# Designing a nanobody against 3-dehydroquinate dehydratase

The target is 3-dehydroquinate dehydratase from Spirochaetota: MKKIHIVNGPNISHLHLREPEYYKNISLVDIENALNEFIIAKHFTNIDLAFFQSNSEGDIIKYLLDNLSNLDALIINPAAYSHYSLAISDTLAILKNQNKVIAEVHISNIFGREEDRKVSITAKYADIIIIGAGVEGYKLALEYISER

The starting nanobody, numbered sequentially along its chain: QVQLQESGGGLVQAGGSLRLSCAASGNGAIFLLMGWYRQAPGKERELVASILIDGSTNYADSVKGRFTISRDNAKNTVYLQMNSLKPEDTAVYYCAARVYRRLSSGNIRGAYRFYWGQGTQVTVSS

In silico complex, binder last:
């Protein structure tokens, strides 16, 4: 049984209110449906998914630490926290020290955006980084994890 | 909290028929996929048939044309009609479900998991 957690940071629950040129009216439900449809289509009966979204840096940290023994892999879109959160990055270091697989996902191409978005502090501990693929980025991360 | 209760297994002669039922329950659970797997002694568990909440079906090649899966979404019950049974169909048949639960209370949480029944024996004598 492989336990995969999908964690989304600030404002990912309200992408329909964000810049449409970057997010194309994507919702959390679209992400969840795409991942579960992929699992069903692949007949992966050994994969459990858990979804968590928070705008709070502290709640993301608490969630990851509380689930440390019940998490084999993490797909994380830290959103804005990607660019400056040493606190989340330090938590990802703990996961890496526990041999967890970490995939970082960004819906938009962050290199085509503001200068402050072109750096990912959290990427240091990611095994794979997927940028600019929209919802498909989550599916690619899941596919990568399912083969490990 | 999620429970899958199989019924309808038993002993049948080759060429005969059986109908398996699996009733699913669970507060706040949505049963996205329901289906049947089987395991013969010394073999790995294999998919027999599955059905999505929208009615879309999938069958193992070994049972196509002989087995029919259906579901009653109001009762969260899945059925497997097994016709033209063969000795190689002898196995323990397990009900399985892919289950969604969502909780929204400030932070958003959801879970998608597989659940399994206890199994029901099907024995096809020659």
């Amino acid at each position: 049984m492989k336990k995969i957690h999908i964690v989304n940071g600030p404002n990912i629950s309200h992408l329909h209110l964000r810049e449409p040129e970057y997010y194309k009216n994507i919702s959390l439900v679209d992400i969840e449906n795409a991942l579960n449809e992929f699992i069903i289509a692949k007949h992966f009966t050994n994969i459990d998914l858990a979804f968590f979204q928070s705008n709070s840096e502290g709640d993301i940290i608490k969630y990851l630490l509380d689930n440390l023994s019940n998490l084999d892999a993490l797909i994380i879109n830290p959103a804005a926290y990607s660019h400056y959160s040493l606190a989340i990055s330090d938590t990802l270091a703990i996961l890496k020290n526990q041999n967890k697989v970490i995939a970082e996902v960004h819906i938009s191409n962050i290199f085509g955006r503001e200068e402050d978005r072109k750096v990912s502090i959290t990427a240091k501990y990611a095994d794979i980084i997927i940028i600019g693929a929209g919802v498909e980025g989550y599916k690619l991360a899941l596919e990568y994890i399912s083969e490990r | 909290q999620v429970q899958l209760q199989e019924s309808g297994g038993g002993l049948v002669q080759a060429g005969g028929s059986l109908r398996l039922s699996c009733a699913a329950s669970g507060n706040g659970a949505i049963f996205l996929l329901m289906g049947w797997y089987r395991q013969a002694p010394g073999k790995e568990r294999e998919l027999v048939a599955s059905i999505l909440i929208d009615g879309s079906t999938n069958y193992a090649d070994s049972v196509k044309g002989r087995f029919t899966i259906s579901r009653d979404n109001a009762k969260n019950t899945v059925y497997l009609q097994m016709n033209s049974l063969k000795p190689e169909d002898t196995a323990v048949y397990y009900c399985a479900a892919r289950v969604y639960r969502r909780l929204s209370s400030g932070n958003i949480r959801g879970a998608y998991r597989f659940y399994w029944g206890q199994g029901t024996q099907v024995t096809v004598s020659s």

All structures and effects described here are computed predictions, and none has been confirmed by experiment.

## CDR3 along the target's strand and helix

What does Y112W do in the binder's CDR3? It is predicted to impair binding greatly. The tyrosine lies against target E32, N36, L49 and F51 and shares a backbone hydrogen bond with L49. With tryptophan, the complex cannot be modelled reliably, perhaps because the larger ring does not fit between helix and strand.

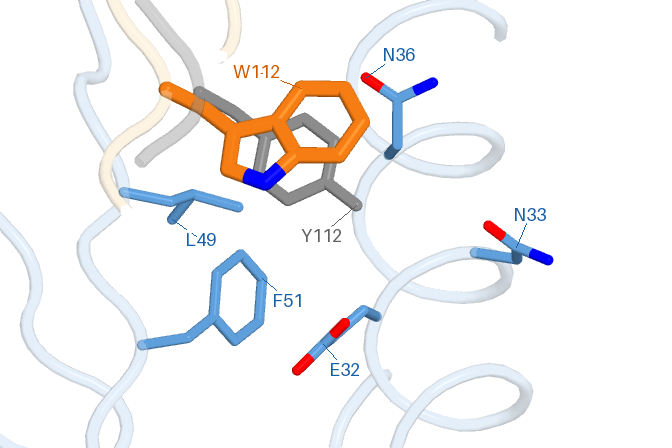
Y112W near target E32, N36, L49 and F51, with the old side chain gray, the new one orange and target residues blue. Dashes in these pictures mark polar contacts in a single prediction; only those that persist from model to model count as bonds in the text.

How does nearby G110L fare? This candidate is expected to be a much weaker binder. The glycine pairs its backbone with target F51, and leucine leaves the docking uncertain. A side chain here probably crowds that close approach.

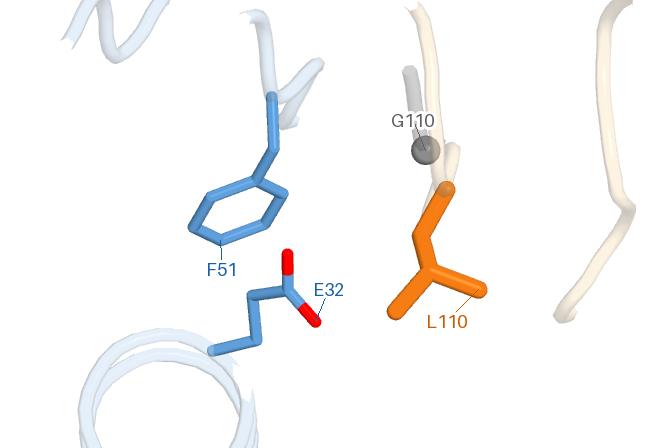
G110L with target E32 and F51.

Does R102M, also in CDR3, matter? Predicted binding is essentially unchanged. The arginine's salt bridge to target E32 disappears, methionine finds no lasting partner, and binder N107 no longer rests against target D59. The salt bridge seems dispensable.

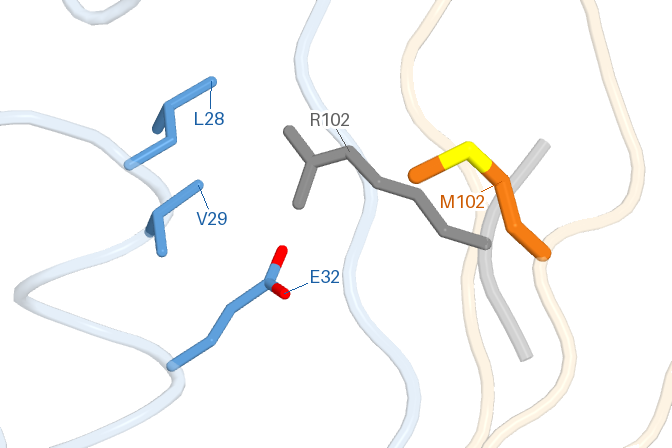
R102M with target L28, V29 and E32.

What about reversing a CDR3 charge with R109E? Binding is predicted to suffer severely. Arginine leans on target F52, whereas glutamate yields no dependable binding arrangement. A short, acidic side chain may be a poor cover for an aromatic ring.

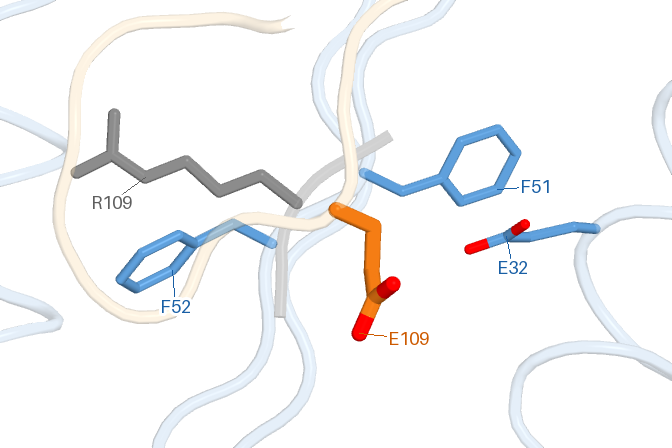
R109E with target E32, F51 and F52.

And R109Y at the same position? It is predicted to improve binding, and this candidate becomes the template. Tyrosine keeps the contact with target F52 and also reaches Y63. This aromatic patch appears to reward a broad side chain, with no need for positive charge.

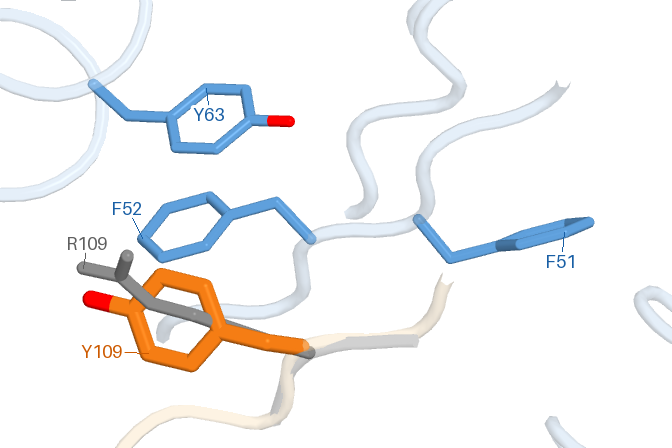
R109Y with target F51, F52 and Y63.

What happens next door with I108N? The candidate is expected to be a far weaker binder than the template. Isoleucine touches target L28 and pairs its backbone with Q53. Asparagine still meets both residues, but the backbone pairing passes to binder N107. The altered pairing and a polar amide beside leucine are plausible costs.

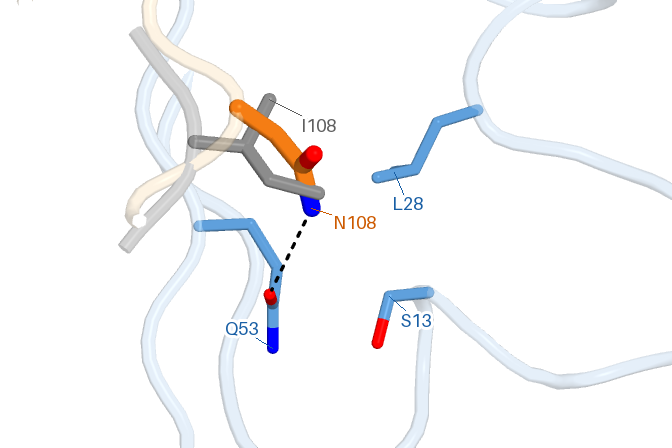
I108N with target S13, L28 and Q53.

What follows from adding a hydroxyl late in CDR3, with F114Y? Predicted binding is sharply impaired. Phenylalanine sits against target T45 while its backbone hydrogen-bonds to D48. With tyrosine, the binder's placement becomes unreliable, suggesting that the hydroxyl lacks room or a partner.

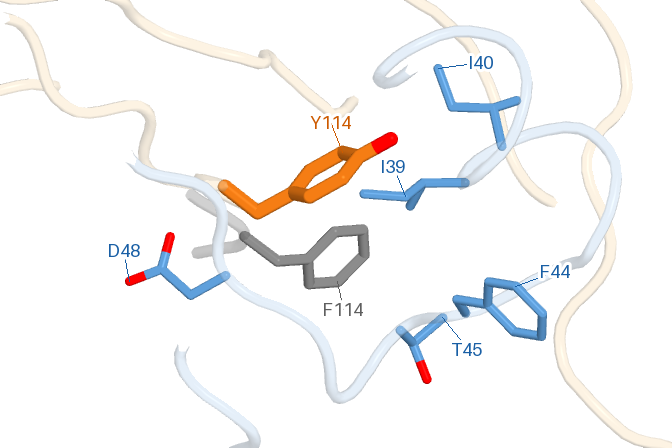
F114Y with target I39, I40, F44, T45 and D48.

## CDR2 and CDR3 facing the helix

What does S56R bring to CDR2? The result is expected to be a stronger binder and takes over as the template. Serine has no persistent contact, and arginine only grazes target E37. Elsewhere, binder Y112 gains hydrogen bonds to target N33 and the E32 backbone. Charge attraction may help, though so faint a contact does not fully explain the gain.

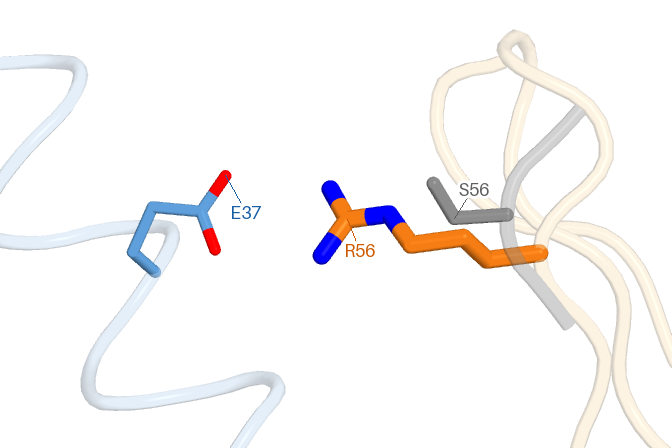
S56R with target E37.

How does the smaller side chain of Y112T perform in CDR3? It is predicted to improve binding, so the template now carries R109Y+S56R+Y112T. Threonine gives up the contacts with target E32, N33 and F51, but keeps the backbone pairing with L49 and hydrogen-bonds to N36. Binder L32 now meets target N36 and I40, and binder R98 also reaches I40. Less bulk may let the binder settle against the helix, consistent with the tryptophan result.

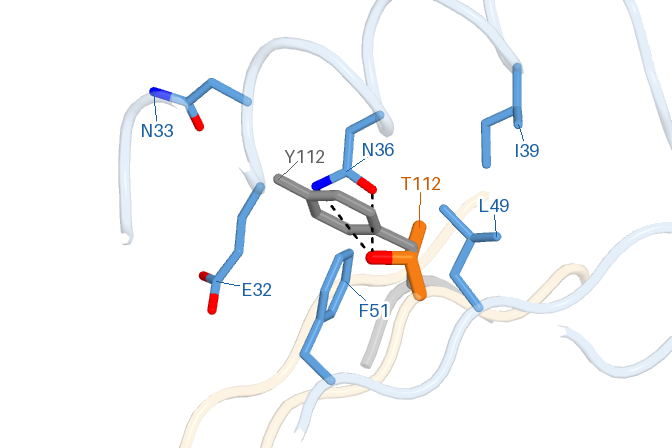
Y112T with target E32, N33, N36, I39, L49 and F51.

What of a ring in place of arginine, R102Y? This candidate is expected to be a weaker binder. The salt bridge to target E32 goes, tyrosine makes no stable contact, and binder Y100 moves against E32. Methionine loses the same bridge without penalty on an earlier template, so the contacts leave the cause unclear.

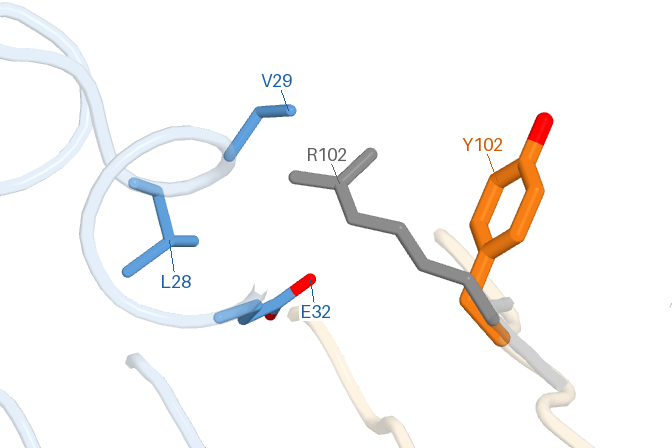
R102Y with target L28, V29 and E32.

## The strand and its flanking loops

Does swapping isomers in CDR3, I108L, make a difference? It is predicted to impair binding. The residue leaves target L28 and Q53 for A50 and Y63. Binder Y109 loses its contact with Y63, binder N107 its hydrogen bond to target S54, and binder R102 its salt bridge. Isoleucine's shape may help hold the loop in register.

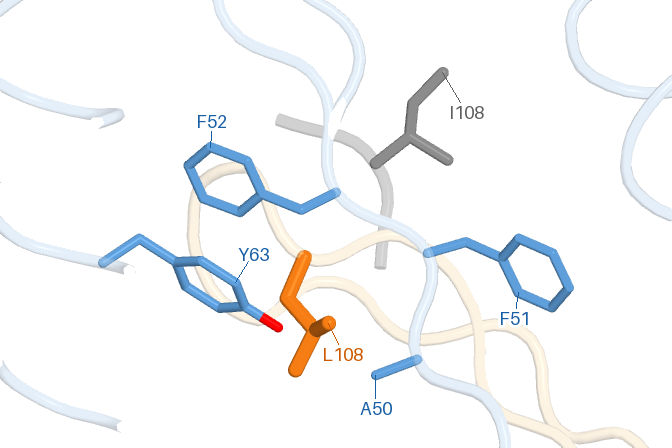
I108L with target A50, F51, F52 and Y63, the old binder superimposed on the new pose.

What changes with R113T, further along CDR3? Binding is expected to stay about level, and the template is retained. Both side chains rest against target D48, so this contact seems to need neither length nor positive charge.

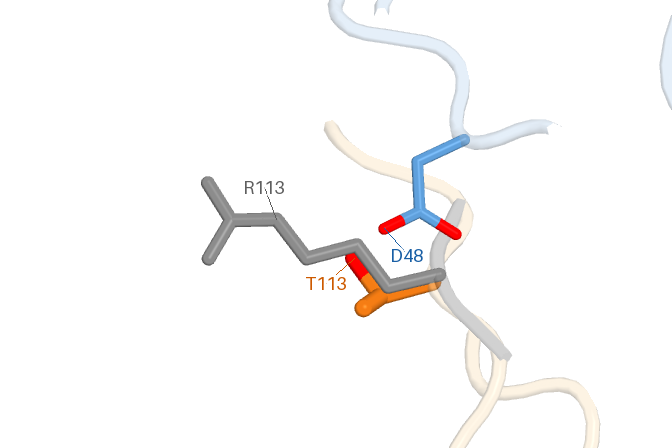
R113T with target D48.

How about N58D in CDR2? It makes no appreciable difference to predicted binding and is not kept. Asparagine only brushes target H43, while aspartate hydrogen-bonds to it. A bond at the edge of an interface may merely replace one to water.

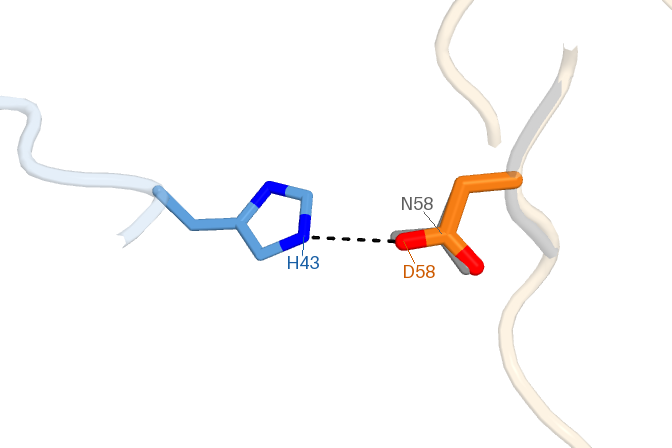
N58D with target H43.

What does a small CDR3 side chain do in G110S? A weaker binder is expected. Serine preserves the backbone pairing with target F51 and adds a hydrogen bond to E32. However, binder L32 loses target I40, and binder R98 loses a salt bridge to target D48. Taken with leucine, this suggests that even a small side chain here disturbs the wider fit.

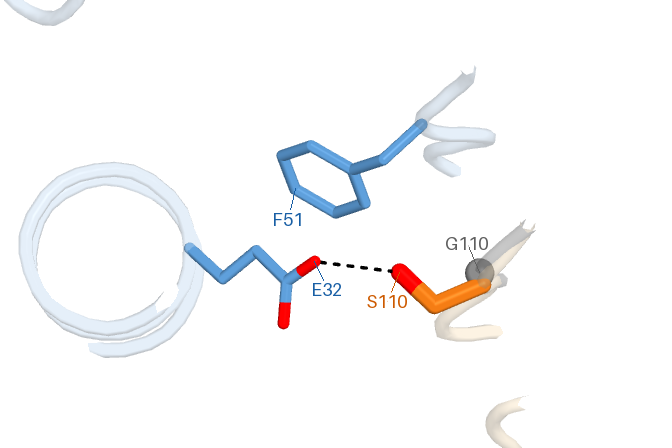
G110S with target E32 and F51.

Where does the aromatic substitution I108Y lead? Predicted binding is about the same, so the template stands. Tyrosine keeps the contact with target L28 and the backbone pairing with Q53, and it hydrogen-bonds to E32 as binder R102 loses its salt bridge there. Unlike asparagine and leucine, it preserves this position's backbone pairing, which may be why it is tolerated.

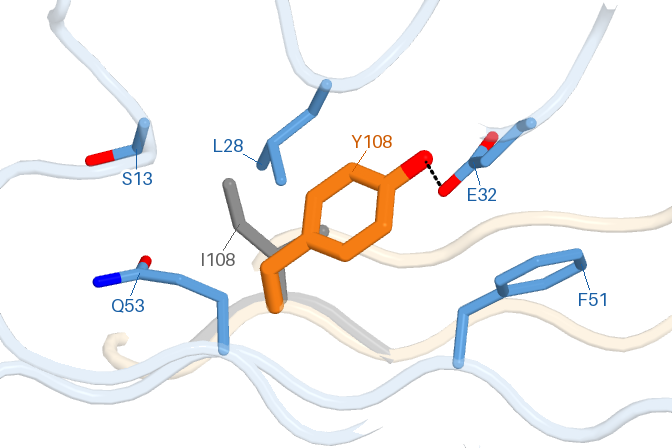
I108Y with target S13, L28, E32, F51 and Q53.

## What this target wants from a binder

The best design carries S56R+R109Y+Y112T, has a confidently modelled interface and is expected to be a much stronger binder than the starting nanobody: QVQLQESGGGLVQAGGSLRLSCAASGNGAIFLLMGWYRQAPGKERELVASILIDGRTNYADSVKGRFTISRDNAKNTVYLQMNSLKPEDTAVYYCAARVYRRLSSGNIYGATRFYWGQGTQVTVSS

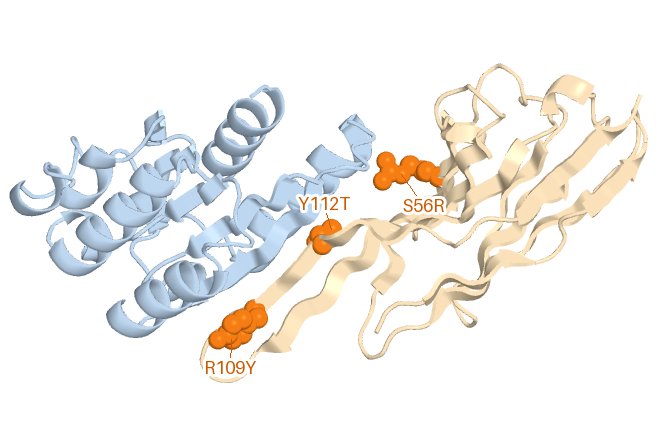
The final complex, with the target pale blue, the binder pale orange and side chains that differ from the start as orange spheres.

The predictions favor a CDR3 that pairs with the target's strand, through backbone bonds from binder positions 108, 110 and 112 to target Q53, F51 and L49. Along this stretch, they prefer isoleucine or tyrosine at 108 beside target L28, tyrosine at 109 over target F52 and Y63, glycine at 110, a small polar threonine at 112 against target N36, and phenylalanine at 114 by target T45. In CDR2, arginine is favored over serine at 56.

Binder L32, L52 and R98 cover target I40, binder N107 hydrogen-bonds to target S54 and D59, and framework Y37 and W116 flank target T45, although no substitution tests these residues. Binder positions 58 and 113 tolerate the changes tried, and 102 accepts methionine.

The predictions argue against adding a side chain at binder position 110, and against tryptophan at 112, glutamate at 109, asparagine or leucine at 108, and tyrosine at 102 or 114. They favor preserving the strand pairing and the close fit to the helix over collecting extra hydrogen bonds.